# Nanobody design against a Holdemanella DUF2500 family protein

The target is a DUF2500 family protein from Holdemanella, or possibly one domain of it.

Target sequence: MLRYTRNKYRKESISAKLIEKKEGEYFAIPGKVPSPEAFYELIFMTEEGMKTFEVSVFEYNVVDVGMEGTLVFQGYQLLSFGDWIKEFSL

Starting nanobody, numbered sequentially along the chain: EVQLVESGGGLVQAGGSLRLFCAASGFTLSGQVVAWLRQAPGKRREWVALIVSDDRTDYADSVKDRFTISRDNAKNTVSLQMNSLKPEDTAIYFCARAGPKNNDLWGQGTQVTVSS

Here is the predicted structure of the unmutated complex.
């Protein structure tokens, strides 16, 4: 059973607690030898269940497990979290 | 292929205990972020207990010190021991594993009914 969101452009806002920070690797193979590329994820608990976002290293490094705040997101993209991660206008 | 199945729900008198199980197939639960959530009739779903990748645990205030989440990597299960049950613990209990891009995996739920 999956939560299904048909309109991916709508911003959503929900109270959240950061429960896990994960980093890992995937391989980019532009040549003969695979080279690792880092990825960073933040996992939040909300009343709708857990929400997982891939984020930049800069966003990753300004938050810690246990922080609580308003999570704003759009589809798969984290836009802001509390006062630590701020949305920038383009 | 990839699924979570809850079991262990049932009817119990207030003050009693139950143990719920969440069994994974198609993937291993080791290192996964897993939570128990519950939904009582007419109420919003709420998280109850969670276990993160390094086995740290956390609990909602309403169940703290009464419920215990644990992981058994050999059996590929996560369990919820529920002690000192109260009528307000009556709910459908769901096991969920965090997934990338908000693609959580959910079980079907198991009913827990606590009679006064």
């Amino acid at each position: 059973m999956l939560r299904y969101t048909r309109n991916k452009y709508r911003k959503e806002s929900i109270s959240a607690k950061l429960i896990e920070k994960k980093e890992g690797e995937y391989f980019a193979i532009p040549g003969k030898v695979p080279s690792p590329e880092a990825f960073y994820e933040l996992i939040f608990m909300t009343e709708e269940g857990m929400k997982t976002f891939e984020v930049s290293v800069f966003e990753y490094n300004v938050v810690d497990v246990g922080m609580e705040g308003t999570l704003v997101f759009q589809g798969y993209q984290l836009l802001s979290f509390g006062d630590w991660i701020k949305e920038f206008s383009l | 292929e990839v699924q979570l199945v809850e079991s262990g729900g049932g009817l119990v008198q207030a003050g009693g205990s139950l143990r719920l199980f969440c069994a994974a197939s198609g993937f291993t639960l080791s290192g996964q972020v897993v939570a128990w959530l519950r939904q009582a009739p007419g109420k919003r779903r709420e998280w109850v207990a969670l276990i993160v990748s390094d086995d740290r645990t956390d609990y909602a205030d309403s169940v703290k010190d009464r419920f215990t989440i644990s992981r058994d990597n050999a059996k590929n299960t996560v369990s919820l021991q529920m002690n000192s049950l109260k009528p307000e613990d009556t709910a459908i209990y769901f096991c969920a594993r965090a997934g990338p891009k908000n693609n959580d995996l959910w079980g079907q739920g198991t009913q827990v009914t606590v009679s006064s």

Every structure and effect described here comes from comparing computed interfaces, and none is measured.

## CDR3 and the target's M50 to F53 stretch

The first trial swaps A to L at position 98, and the predicted outcome is a large loss of binding. In the starting design, this CDR3 alanine rests against the target's I43 and M50. With leucine, the nanobody has no reliable placement on the target. The surface is hydrophobic and should suit leucine chemically, so the likely problem is lack of room.

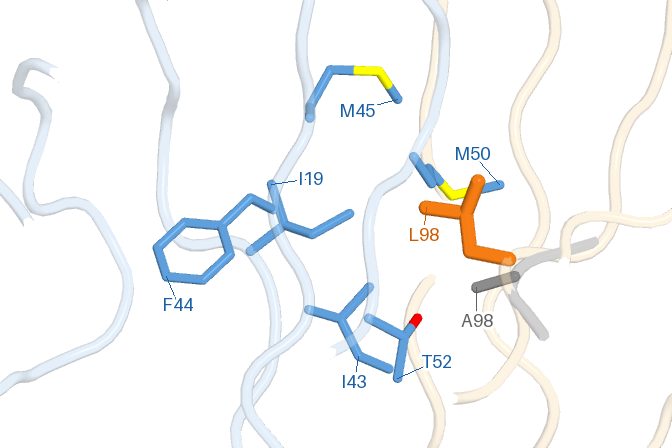
A to L at position 98, overlaid on the earlier pose near the target's I43, M45 and M50, with the old side chain gray, the new one orange and target residues blue. Each close-up shows one of several predicted models, with close polar atoms joined by dashes; the text counts only contacts that most of the models share.

When D to W at position 104 is applied, binding should weaken sharply. The binder's D104 lies against the target's M50 and hydrogen bonds to its backbone, whereas the tryptophan variant gives no trustworthy complex. A bulky indole is probably a poor substitute for a short polar group this close to the target's main chain.

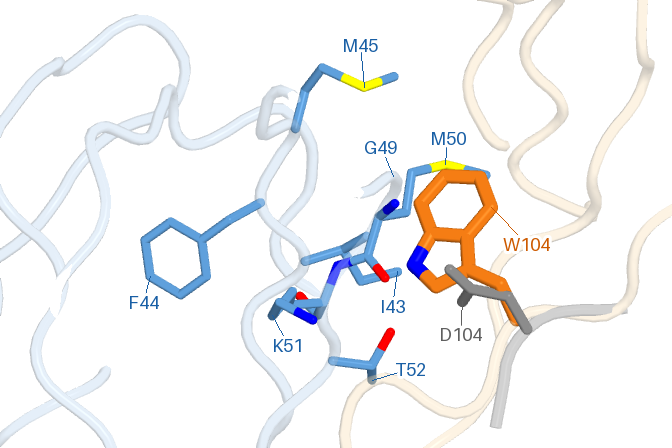
D to W at position 104, overlaid on the earlier pose near the target's G49, M50 and K51.

Following N to I at position 102, the target is expected to be bound better than by the starting design. The asparagine sits against the target's K51 and F53 and hydrogen bonds to the backbone at T52 and G75. Isoleucine gives up those bonds and nestles against the target's F53 and Y76, which suggests that this aromatic patch rewards a hydrophobic partner.

The neighbouring loop adjusts too. The binder's K101 gains a backbone-to-backbone hydrogen bond with the target's T52, while G99 loses its bond to that residue and D104 no longer leans on the target's M50. The I102 variant becomes the best design so far.

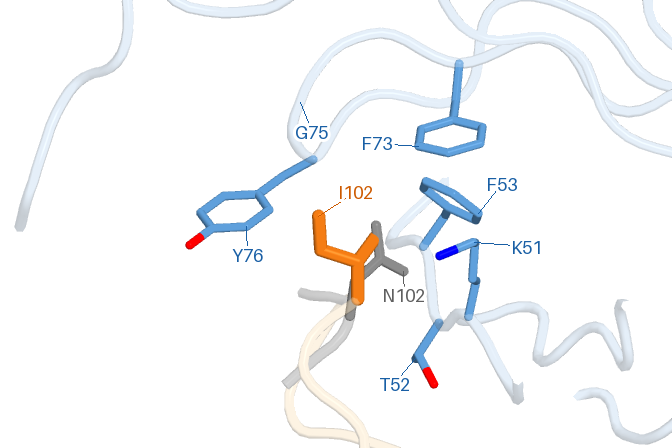
N to I at position 102, with the target's K51, T52, F53, G75 and Y76.

Against the target, the form with A to Q at position 98 is predicted to perform far worse than the best design so far. The alanine touches the target's M50, and with glutamine no convincing binding arrangement emerges. A polar and a nonpolar replacement both fare badly, so their shared feature, greater size, is the likeliest cause.

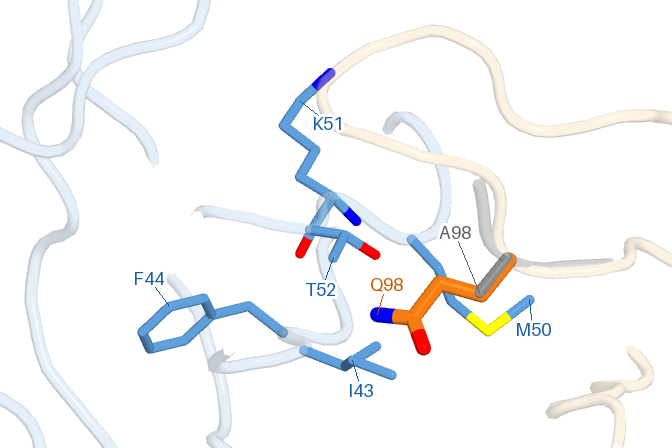
A to Q at position 98, overlaid on the earlier pose near the target's I43, M50 and T52.

## Polar anchors and light contacts across the three loops

In the variant combining S to A at position 53 with D to T at position 104, computed binding is much weaker. The binder's S53, in CDR2, hydrogen bonds to the target's E20 through both its side chain and its backbone, and D104 bonds to the backbone of the target's M50. After the swaps, the nanobody's position is uncertain. Alanine removes a hydroxyl and threonine adds a branch near the main chain, but the trial cannot apportion the loss between them.

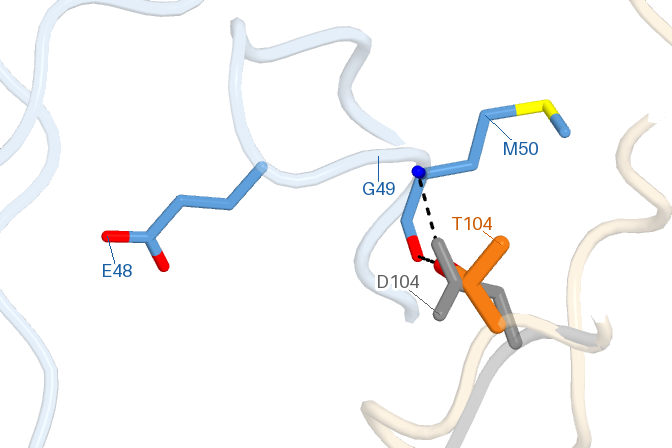
D to T at position 104, with the target's E48, G49 and M50.

The modelled interaction suffers badly with V to I at position 33. This CDR1 valine only grazes the target's I19, E20, I43 and M50, so there appears to be space to fill. Yet with one added carbon, the complex is no longer predicted with confidence. The contacts do not explain so large an effect.

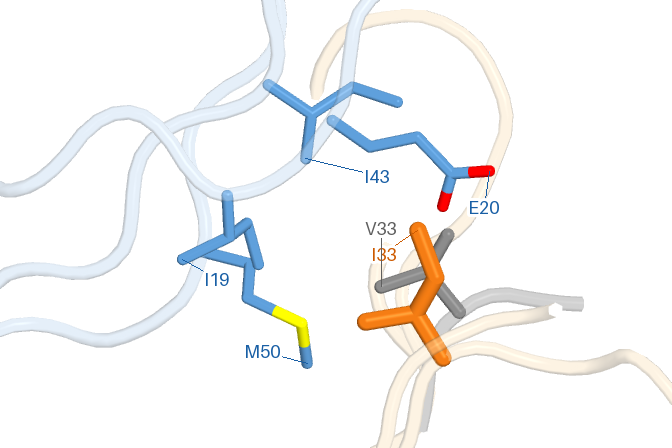
V to I at position 33, with the target's I19, E20, I43 and M50.

The predicted outcome of G to A at position 99 is a large loss of binding. The binder's glycine just brushes the target's T52, and the alanine variant finds no dependable placement. Glycine may permit a backbone shape that CDR3 needs, or there may be no space for a methyl group.

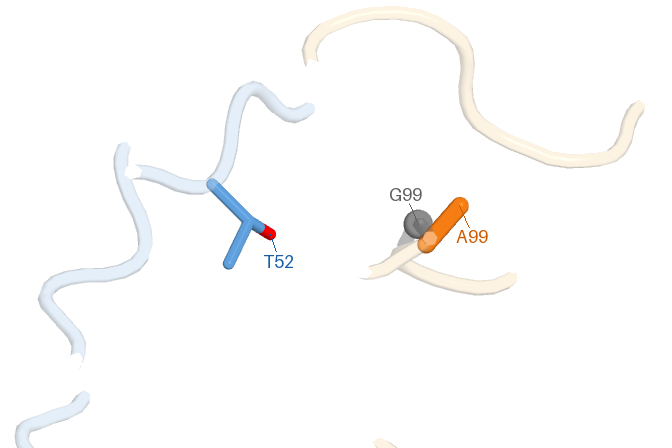
G to A at position 99, beside the target's T52.

When R to H at position 56 and I to L at position 102 are applied together, binding should weaken. The CDR2 arginine lightly touches the target's I19, E20 and V65, while histidine makes no lasting contact. At position 102, leucine keeps the target's Y76 but loses F53, hinting that shape matters as well as hydrophobicity.

Elsewhere, the binder's V33 settles against the target's E20, and G99 regains its backbone bond to the target's T52. These gains evidently do not compensate, and either swap could account for the decline.

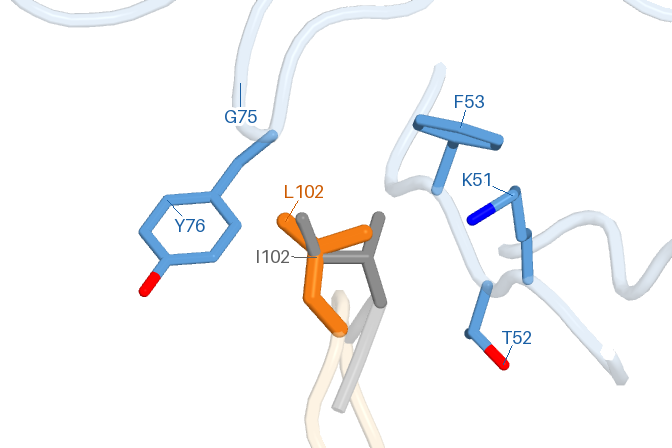
I to L at position 102, with the target's K51, F53 and Y76.

Following V to L at position 33, the target is expected to be bound far worse than by the best design so far. Valine's faint contacts with the target's I19, E20, I43 and M50 give way to a complex with no settled arrangement. In this version of the nanobody, neither larger aliphatic side chain is tolerated, although the contacts do not show why.

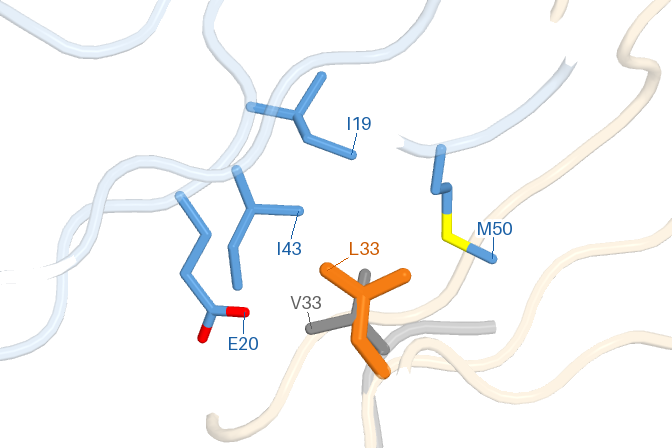
V to L at position 33, with the target's I19, E20, I43 and M50.

Against the target, the form with N to G at position 103 is predicted to perform far worse. The binder's asparagine hardly reaches the target's Y76, yet without it the nanobody cannot be placed reliably. So slight a contact does not account for the result. Glycine may instead loosen the loop that presents the binder's I102 and D104.

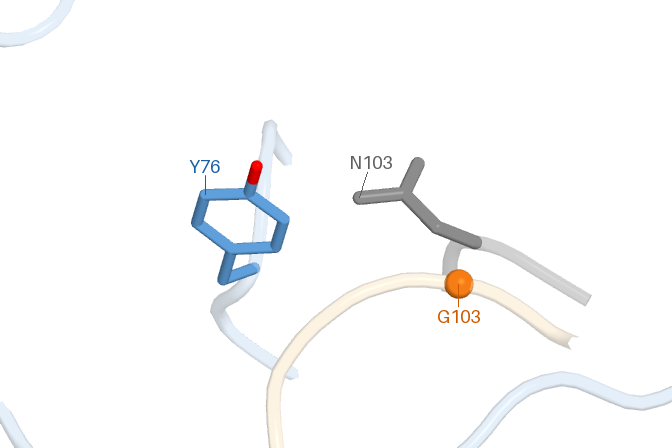
N to G at position 103, beside the target's Y76.

In the variant with D to S at position 58 and I to E at position 102, computed binding is much weaker. The binder's D58 forms a salt bridge with the target's K17, and I102 lies against the target's F53 and Y76. The double swap yields no credible complex. It removes a charge from an ion pair and puts one against aromatic rings, and either could be costly.

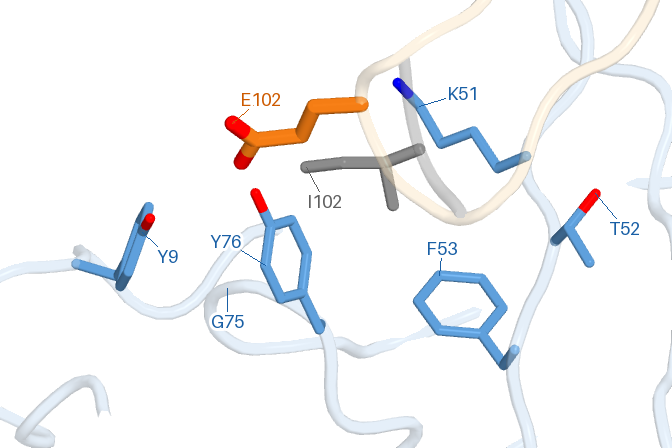
I to E at position 102, overlaid on the earlier pose near the target's K51, F53 and Y76.

The modelled interaction suffers with S to G at position 53 and D to S at position 104. Glycine loses both of the serine's hydrogen bonds to the target's E20 and only skims that residue. The new S104 keeps the aspartate's bond to the backbone of the target's M50.

The binder's V33 gains contact with the target's E20, and A98 with the target's I43, while the backbone bond to the target's T52 passes from K101 to G99. The lost bonds at position 53 are a plausible cause of the decline, but that swap is not tested alone.

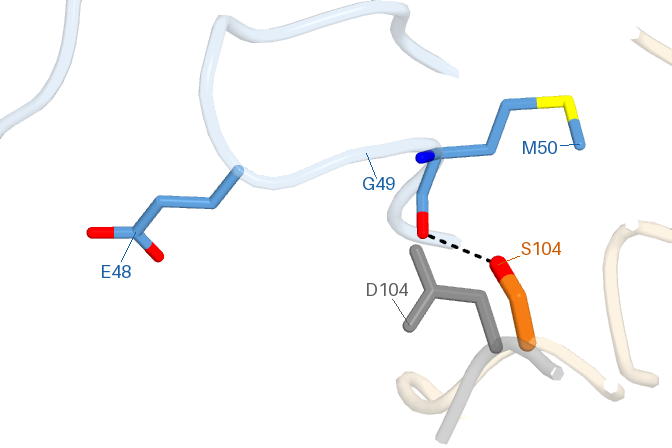
D to S at position 104, with the target's E48, G49 and M50.

## The surface around the target's I19, I43 and M45, and the CDR3 edge

The predicted outcome of L to F at position 50 is a gain in binding. The CDR2 leucine contacts the target's I19, and phenylalanine keeps that contact while also reaching the target's M45. The broader ring probably covers more of this hydrophobic surface. F50 joins I102 in the best design so far.

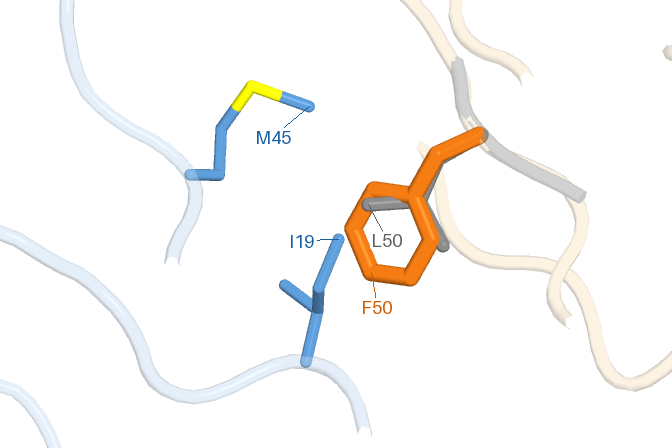
L to F at position 50, with the target's I19 and M45.

When V to I at position 33 is applied to this new background, binding should weaken. Valine now rests on the target's I43, and isoleucine adds contact with the target's E20. The binder's R45 also gains a hydrogen bond to the backbone of the target's E47. These additions do not explain the loss, and they show that extra contacts need not improve a prediction.

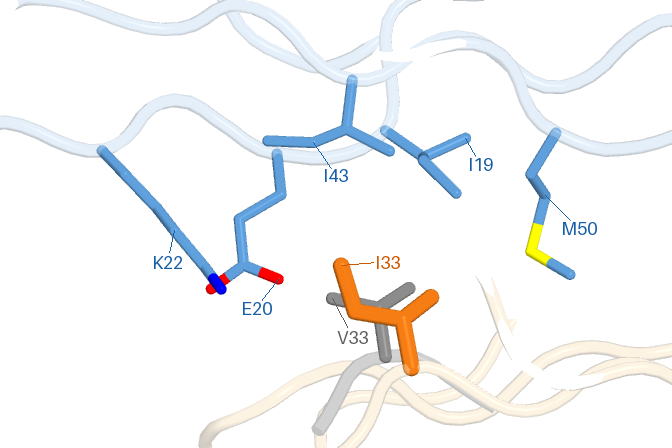
V to I at position 33, with the target's I19, E20, K22 and I43.

Following V to I at position 33 together with K to L at position 101, the target is expected to be bound worse than by the best design so far. The binder's I33 again touches the target's E20 as well as I43. Like the lysine, L101 lies against the target's Y76 and pairs backbone to backbone with the target's T52, though a further backbone bond to T52 disappears. Since I33 alone is also unfavorable, the decline cannot be pinned on leucine.

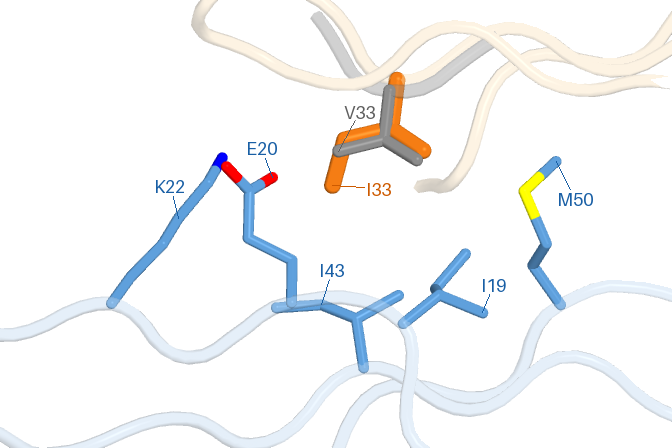
V to I at position 33, with the target's E20, I43 and M50.

Against the target, the form with V to I at position 33 and D to N at position 104 is predicted to perform better than the best design so far. Isoleucine once more extends from the target's I43 to E20. Asparagine keeps the aspartate's hydrogen bond to the backbone of the target's M50 and also fits closely against the target's G49 and M50. The binder's K101 loses one backbone bond to the target's T52.

Because I33 alone lowers predicted binding in this background, N104 is what turns the result around. A neutral amide may sit more easily than a carboxylate near the target's methionine and acidic E47 and E48. N104 is not tested with V33, so whether isoleucine contributes is unknown. Both swaps are carried forward.

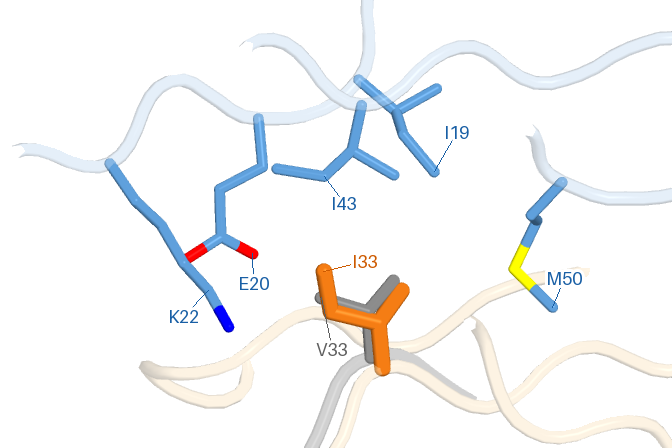
V to I at position 33, with the target's I19, E20, I43 and M50.

In the variant with K to L at position 101, computed binding is about as strong as in the best design so far. Both side chains lie against the target's Y76, and both residues make the same backbone-to-backbone bond with the target's T52. The position seems to work through its main chain and the nonpolar part of its side chain, with little need for the charge. K101 stays.

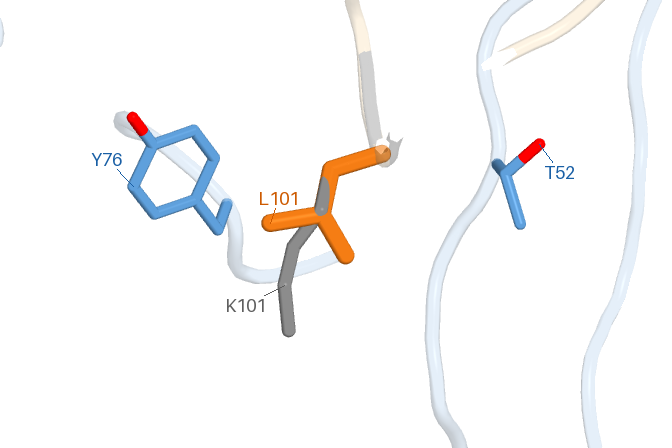
K to L at position 101, with the target's T52 and Y76.

The modelled interaction suffers badly with V to G at position 34 and R to F at position 56. The binder's V34 has only marginal contact with the target's M50, while R56 now hydrogen bonds to the backbone of the target's I19. The variant has no well-defined placement. Phenylalanine cannot make that side-chain bond, and position 34 usually points into a nanobody's core, where glycine could leave a cavity. The two effects cannot be separated.

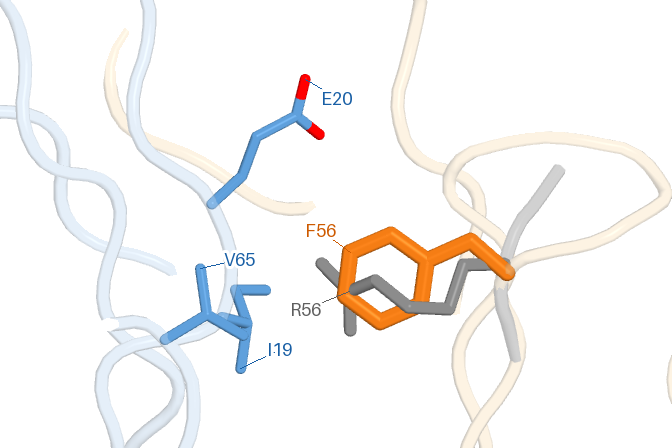
R to F at position 56, overlaid on the earlier pose near the target's I19, E20 and V65.

## The resulting interface

The best design overall carries V to I at position 33, L to F at position 50, N to I at position 102 and D to N at position 104. It is predicted to bind far better than the starting nanobody, with a confidently modelled interface.

Final sequence: EVQLVESGGGLVQAGGSLRLFCAASGFTLSGQIVAWLRQAPGKRREWVAFIVSDDRTDYADSVKDRFTISRDNAKNTVSLQMNSLKPEDTAIYFCARAGPKINNLWGQGTQVTVSS

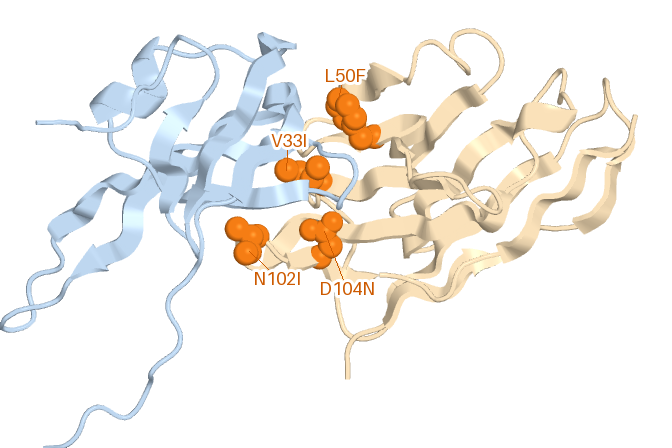
The whole final complex, with the target pale blue, the binder pale orange and the side chains that differ from the start shown as orange spheres.

## What the target wants from a binder

The predictions favor hydrophobic cover on two patches. The binder's F50 spans the target's I19 and M45, with the binder's V52 and W47 alongside, and I102 meets the target's K51, F53 and Y76. Leucine and glutamate at position 102 fare worse, though each is tried only with another swap.

Along the target's G49 to T52 stretch, they favor compact residues and main-chain hydrogen bonds. That means alanine at binder position 98, glycine at 99 and, at least alongside I33, asparagine at 104. Position 101 accepts lysine or leucine, and the framework's W106 rests on the target's E48 and G49.

The favored design also keeps its polar links: the binder's S53 to the target's E20, R56 to the backbone of I19, D58 to K17 and R44 to E47. Variants that change S53, R56 or D58 all score against the change, but always in double swaps, and R44 is untested.

The predictions argue against larger side chains at binder positions 98 and 99, tryptophan at 104 and glycine at 103. Enlarging position 33 calls for caution, since leucine fares badly and isoleucine is part of a predicted gain only when paired with N104.